# Substitutions in a minibinder against a head decoration protein

This site on the head decoration protein posed a mixed chemical problem. Hydrophobic side chains lay among polar loops, strand backbone and charged residues, so a binder had to cover nonpolar surface without stranding polar groups that would otherwise bond to water.

Target sequence: MFIPIKSTDGAMTPFEYIEAAAGTYQVGQLLNVTDGKLAAIAADQATTPPYVCMQSGTVAAGELLAVTRVQGKYTFETELAAAAAAVKVGTKIQVASGGLKAKYVTGASDAAVPGTFEVVSLEGTAAGSMIRGRFV

Starting binder, 63 residues: SRDKDLARLAAEVLGISEEEALEAVRKLGLVLVAEAIFGRVLESDKELTRRAYKEVERVFKDQ

Co-folded model of the target and the binder:
């Protein structure tokens, strides 16, 4: 779950109600827009997801889902999806597949594949460690 | 019930009575009351914010 624990203006962007692909969603899930509908993040993602889910439940075809826009004003708290000893304050990491955790992604020769989630604090680098970041 | 559980959280976060909060849940619905809770906790500490998000998630999943 990506929890917005801080906002630079002290406010949350108003909820929007957007048609979602049929499926089950939860509060704090980051979402993409695919074919004009909200959708779950299907792979590790280097780009900023446009929305965060603000309700939990099962959505049928044609139904709306309550979301708010992902914005750089939010400091999000979430878990690391996998152990990542290289993650520090300032490291830019990805959103893990599913949109519920952050992930340090590597490619060829263990080279970092950065994302847009910039770490601002962390409690550890083991899988499941709480981290805090902003989308840049 | 989901309404009573969300009303209890709303009363704590918004500083209103549980009776007032329950009326708000029944009149406005779970999503609008959750929006008010989430907006208020951003002015608060991170422990309350974490608890509020976890409780709202639980309430939405509860039958």

All structures and binding outcomes here were computational estimates, and none was measured.

Initially, V31, E35 and F38 of binder helix 3 gathered around target F15, and L42 in the following loop met target I5, K6, S7 and M12. Helix 4 ran from target I5 and E77, past V27, to Q55 and S56. Each trial was made from, and compared with, the working design, meaning the best so far.

## Trial 1: F38->G + L42->A

F38->G + L42->A was predicted to bind far more weakly, and the variant could not be placed reliably. Binder F38 had covered target M12, F15 and M54, with L42 also against M12. Lost hydrophobic burial was a likely cause, though the two effects could not be separated.

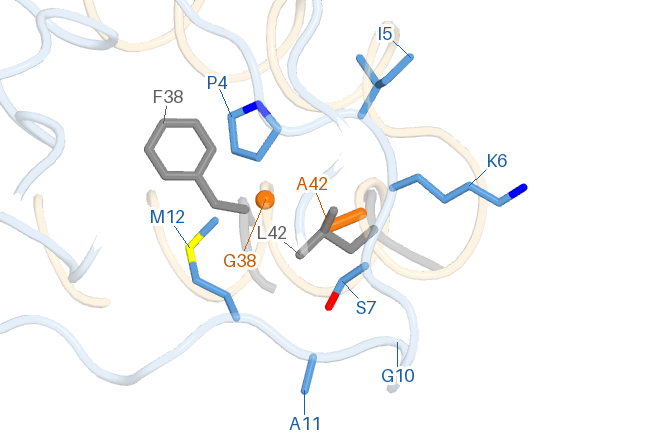
F38->G + L42->A overlaid on the earlier pose near target I5, K6 and M12, with old side chains gray, new ones orange and target residues blue. Here and below, any dashes link polar atoms that lie close in one sampled model; the text goes by what most predictions agree on, which may be fewer bonds.

## Trial 2: V31->Y + K46->I

V31->Y + K46->I was predicted to be neutral and was not kept. Tyrosine exchanged valine's contacts with target F15 and Y17 for a hydrogen bond to Q55. Isoleucine stayed against target I5 and removed a positive charge near R132. Binder E43 gained backbone hydrogen bonds to target I5 and S7, while binder R50 and K61 lost some packing, so gains and losses may have cancelled.

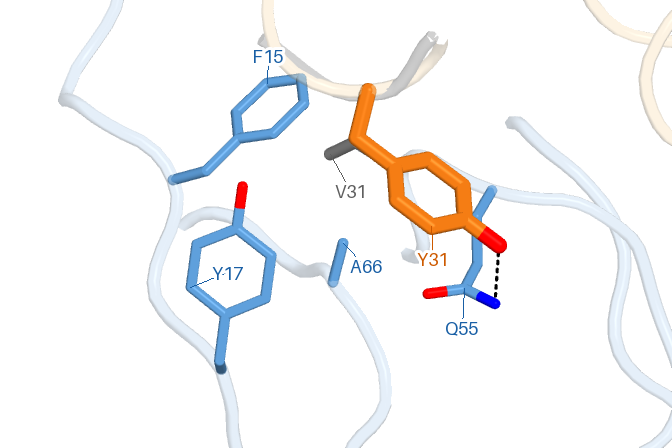
V31->Y with target F15, Y17, Q55 and A66.

## Trial 3: E35->R

E35->R came out far behind in the prediction, with no dependable bound structure. Glutamate had rested on target F15 and hydrogen-bonded to its backbone. Arginine, longer and a donor rather than an acceptor, probably could not reproduce that bond.

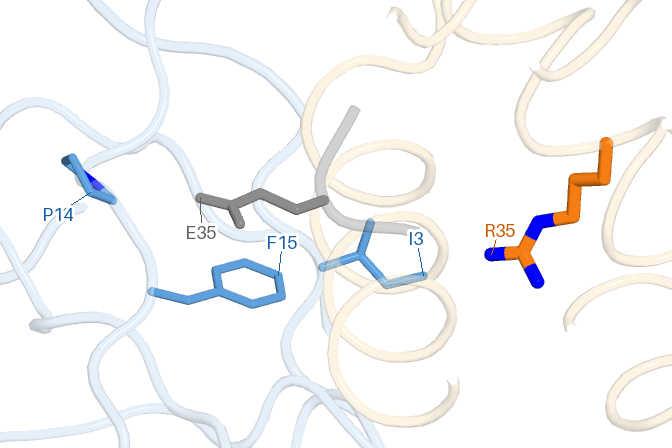
E35->R overlaid on the earlier pose beside target I3, P14 and F15.

## Trial 4: E35->Y + L42->W

Predicted binding was far worse with E35->Y + L42->W, and the binder's placement became uncertain. Bulky rings replaced both the carboxylate at target F15 and the leucine beside target M12. Either could have disrupted the fit.

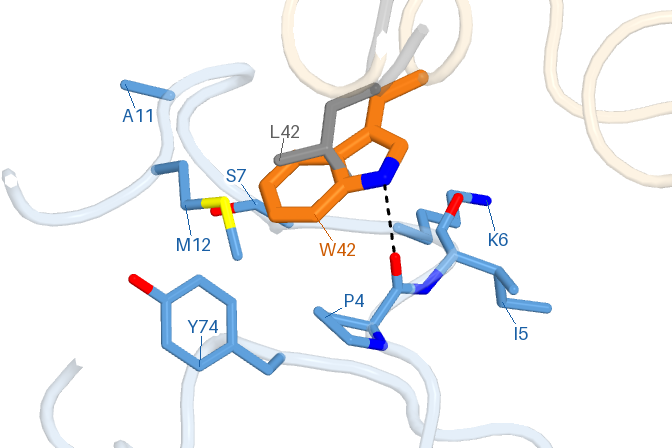
L42->W among target P4, K6, M12 and Y74.

## Trial 5: F38->A

F38->A alone was predicted to be strongly deleterious. No reliable complex emerged, but a methyl group presumably could not fill the ring's space between target M12, F15 and M54, even with binder L42 intact.

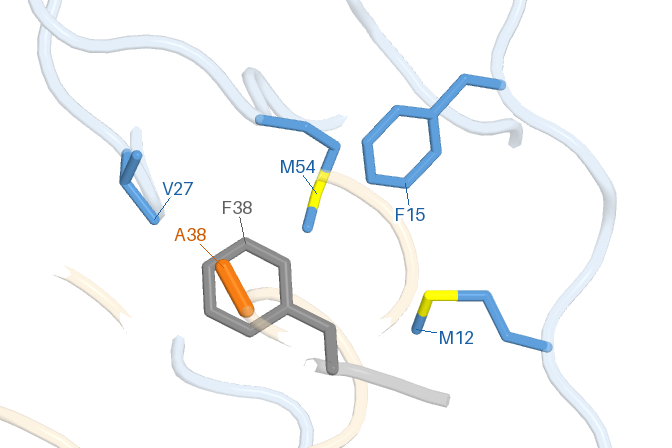
F38->A facing target M12, F15, V27 and M54.

## Trial 6: F60->D

With F60->D, the design was predicted to bind far more weakly and lacked a trustworthy pose. Phenylalanine had lain against target Q55 and S56. Even polar residues offer a ring surface to cover, and aspartate likely lost that coverage while adding a charge costly to bury.

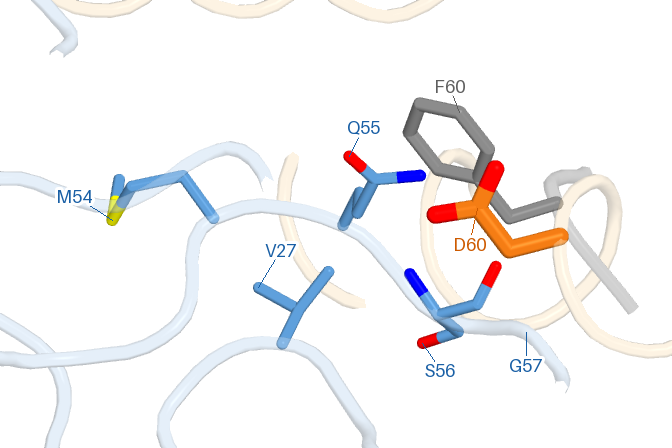
F60->D overlaid on the earlier pose near target V27, Q55 and S56.

## Trial 7: E35->L + K54->F

E35->L + K54->F fell far behind in the prediction, leaving the binding mode unresolved. Leucine could not make glutamate's hydrogen bond to target F15. Binder K54 had no consistent target contact, which made position 35 the likelier cause without isolating it.

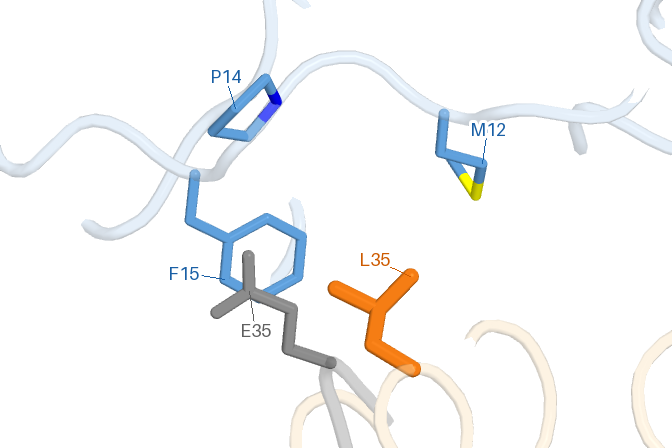
E35->L beside target M12, P14 and F15.

## Trial 8: E43->N

E43->N was predicted to bind far more tightly and became the working design. Glutamate had only grazed target G10. N43 paired its backbone with that of target I5, leaned on K6 and hydrogen-bonded to the S7 backbone. Binder F38 and F60 also reached target V27.

Asparagine may have favored a loop shape suited to this strand. However, similar backbone bonds appeared in trial 2 without a net gain, so they were probably only part of the explanation.

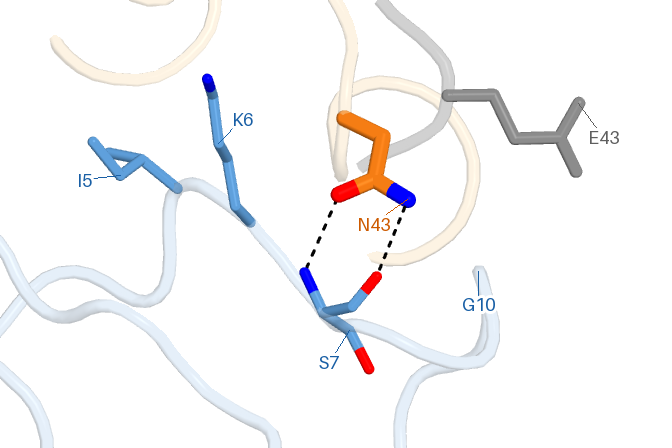
E43->N alongside target I5, K6, S7 and G10.

## Trial 9: E57->D

E57->D came out far ahead in the prediction and was carried forward. The shorter acid kept its contact with target M1 but moved its hydrogen bond from target Q26 to S56, while binder K61 took up bonding to Q26. Removing one methylene apparently let both target groups find partners.

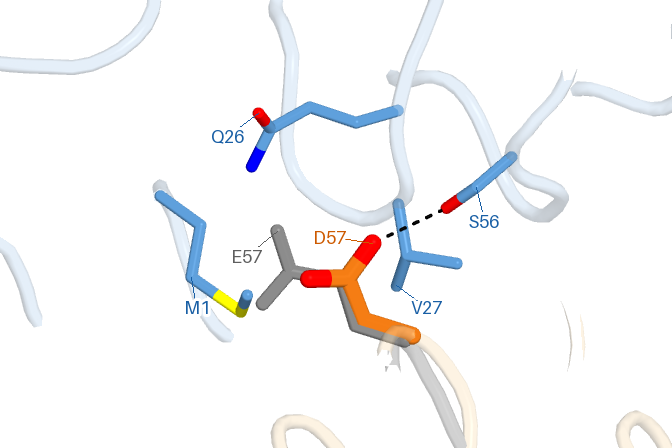
E57->D with target M1, Q26, V27 and S56.

## Trial 10: L42->W

On its own, L42->W was predicted to bind far worse. Tryptophan reached target Y74 but gave up leucine's contacts with K6 and S7, and binder N43 lost its backbone pairing with target I5. The large ring seemingly pried the loop off the strand.

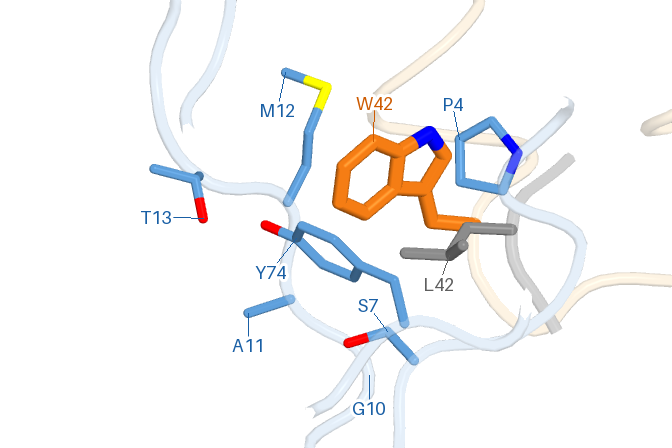
L42->W near target P4, A11, M12 and Y74.

## Trial 11: G39->S + K46->P

G39->S + K46->P was predicted to be beneficial, and both joined the working design. Serine, like glycine, only brushed target M12. Proline made little contact but removed lysine's charge near target R132. Reduced repulsion or a stiffer start to helix 4 might have helped, but neither substitution was tested alone, and trial 2 had removed the same charge without net benefit.

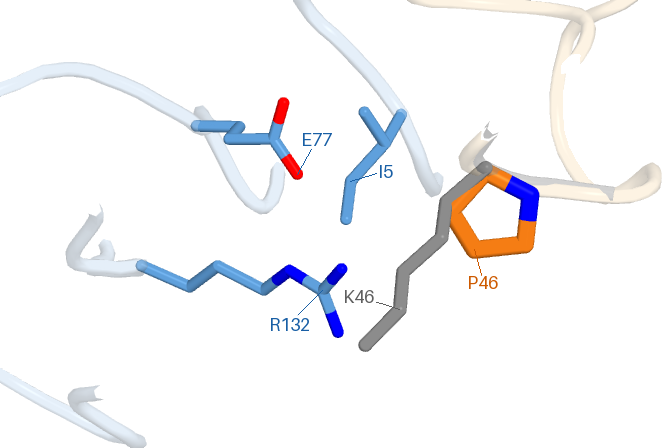
K46->P near target I5, E77 and R132.

## Trial 12: L42->I

L42->I left predicted binding about unchanged, so leucine stayed. Isoleucine retained target P4, K6, S7 and M12 and traded A11 for Y74. The position seemed to tolerate different branching at the same size.

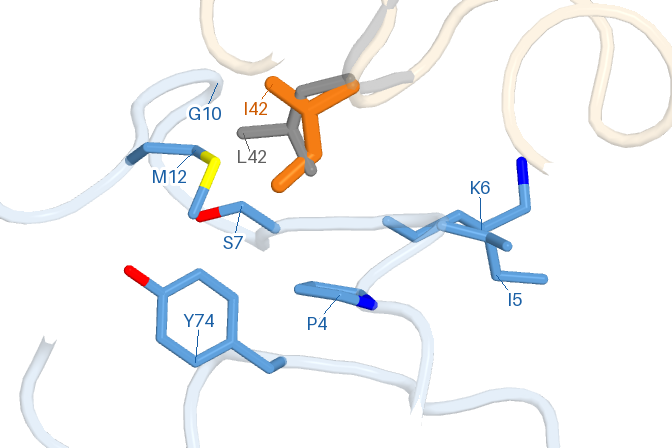
L42->I among target P4, K6, S7, M12 and Y74.

## Trial 13: E23->R + V59->I

E23->R + V59->I came out level in the prediction and was not retained. Neither position engaged the target consistently before or after, which fitted the lack of effect.

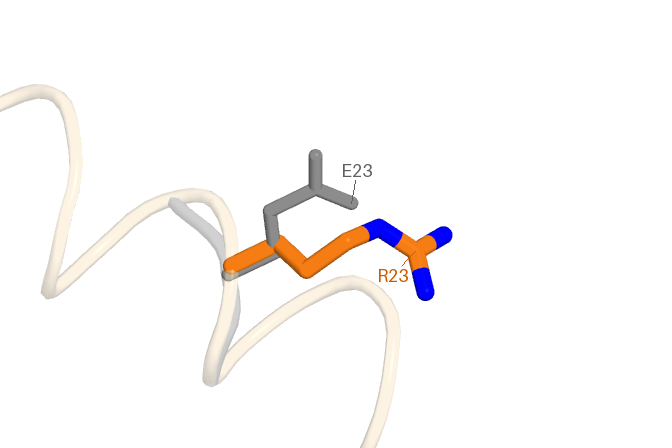
E23->R, with no target residue close enough to draw.

## Trial 14: E35->Y + D57->H

The E35->Y + D57->H variant was predicted to bind more weakly. Tyrosine bonded to the backbone of target M12 instead of F15, while histidine preserved the contacts with target M1 and S56 and added Q26. Binder F38 and F60 both lost target V27, suggesting that one or both larger residues had shifted the helices.

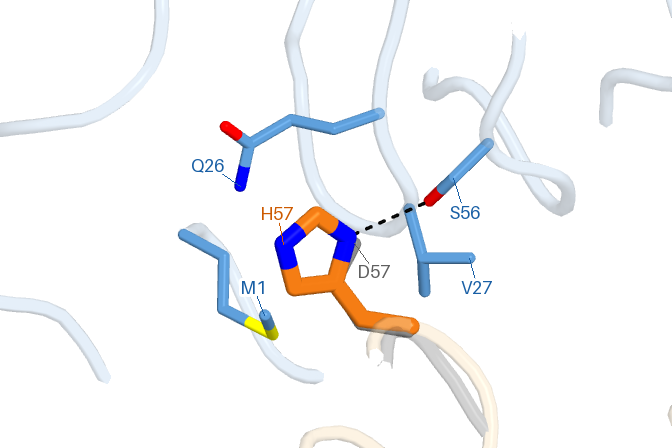
D57->H with target M1, Q26, V27 and S56.

## Trial 15: F38->M + P46->E

F38->M + P46->E came out behind in the prediction. Methionine kept most of the ring's partners but lost target M12. Glutamate formed salt bridges with target K6 and R132, yet also sat near the negative E77. Poorer packing, repulsion or the loss of proline could have outweighed those bridges.

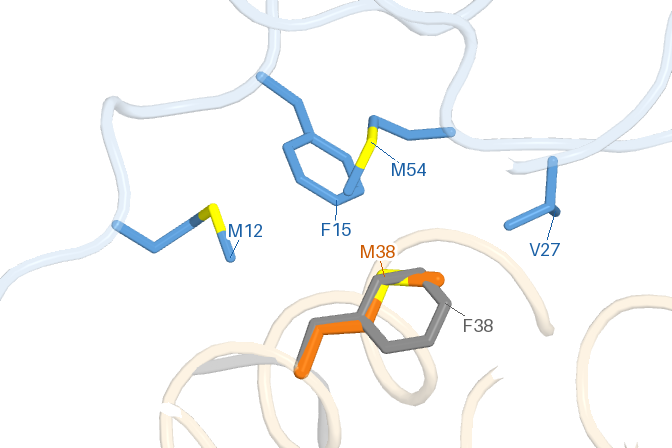
F38->M facing target M12, F15, V27 and M54.

## Trial 16: Y53->V

Y53->V was predicted to be highly deleterious. Tyrosine had spanned target I3, P4, V27 and M54, whereas valine reached only I3, probably leaving much of this hydrophobic patch uncovered.

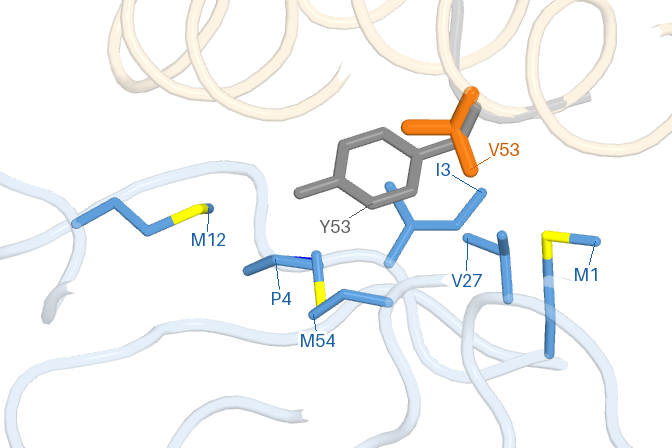
Y53->V with target I3, P4, V27 and M54.

## Trial 17: Y53->H

Y53->H landed far behind in the prediction. Histidine held target I3 and P4 but missed V27 and M54, and binder E35 lost its bond to target F15. A smaller, more polar ring appeared insufficient here.

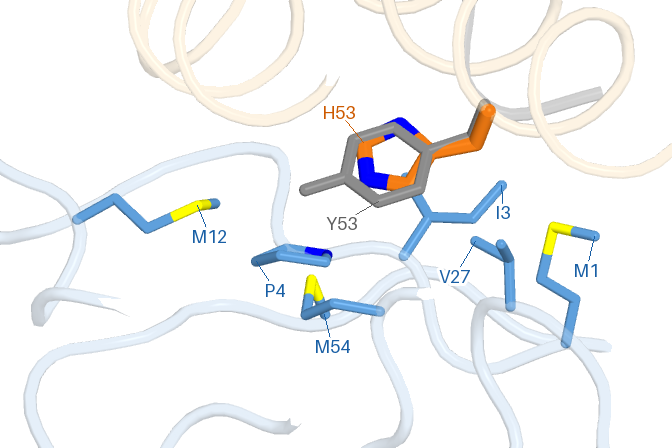
Y53->H beside target I3, P4, V27 and M54.

## Trial 18: R50->V

R50->V was predicted to bind about as well and was not adopted. Valine still touched target I3, while both the salt bridge to target E77 and the like-charge approach to R132 disappeared. These changes may have offset each other, helped by new contacts farther along helix 4.

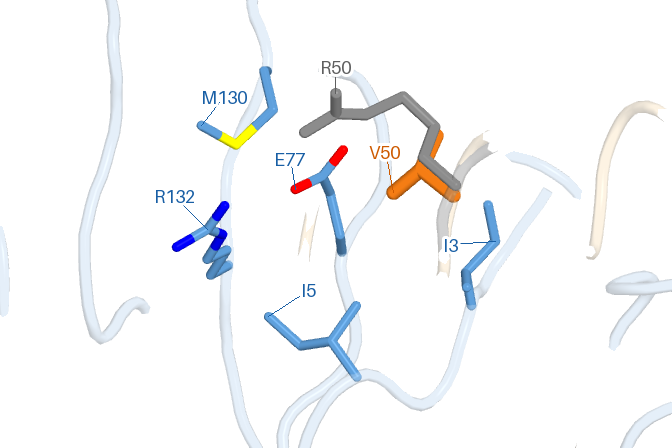
R50->V near target I3, E77 and R132.

## Trial 19: F38->I + F60->Y

F38->I + F60->Y was predicted to bind far worse, with no credible docking arrangement. Both phenylalanines had met target V27. Isoleucine may have filled its space poorly, or the new hydroxyl may have been awkward near target Q55 and S56, but the pair left this open.

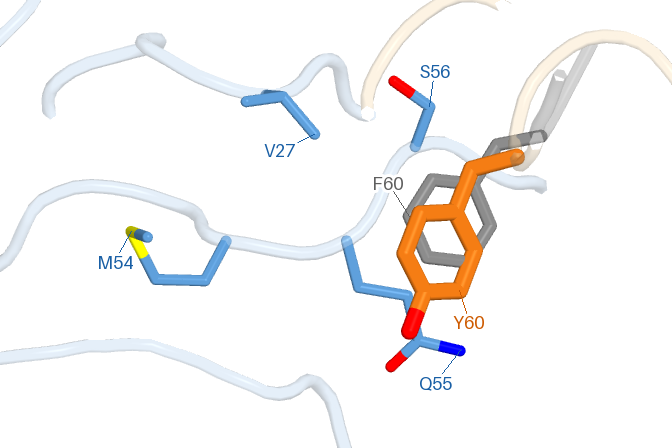
F60->Y near target V27, M54, Q55 and S56.

## The final design

The best design, from trial 11, carried G39->S + E43->N + K46->P + E57->D. It was predicted to bind far better than the start, with a confidently modelled interface.

Final sequence: SRDKDLARLAAEVLGISEEEALEAVRKLGLVLVAEAIFSRVLNSDPELTRRAYKEVDRVFKDQ

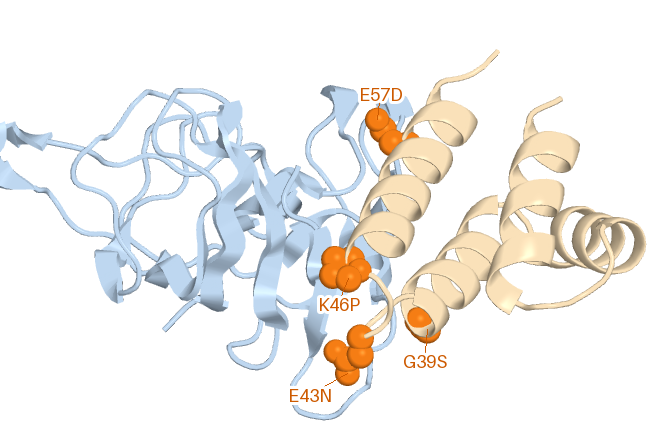
The final complex, with the target pale blue, the binder pale orange and side chains that differ from the start as orange spheres.

## What this target wants from a binder

The predictions favored large aromatics at binder positions 38, 53 and 60, namely phenylalanine, tyrosine and phenylalanine, covering the surface around target V27 and M54. Position 42 suited leucine or isoleucine. Around that core they favored well-placed polar groups: binder E35 at the target F15 backbone, N43 along target I5 to S7, and the short D57 at target S56. Binder S39 and P46 were favored as a pair, while the salt bridge from R50 appeared dispensable.

They argued against shrinking binder residues 38 or 53, and against tryptophan at 42 or aspartate at 60. Every variant lacking E35 also fell behind, although only arginine was tested there alone.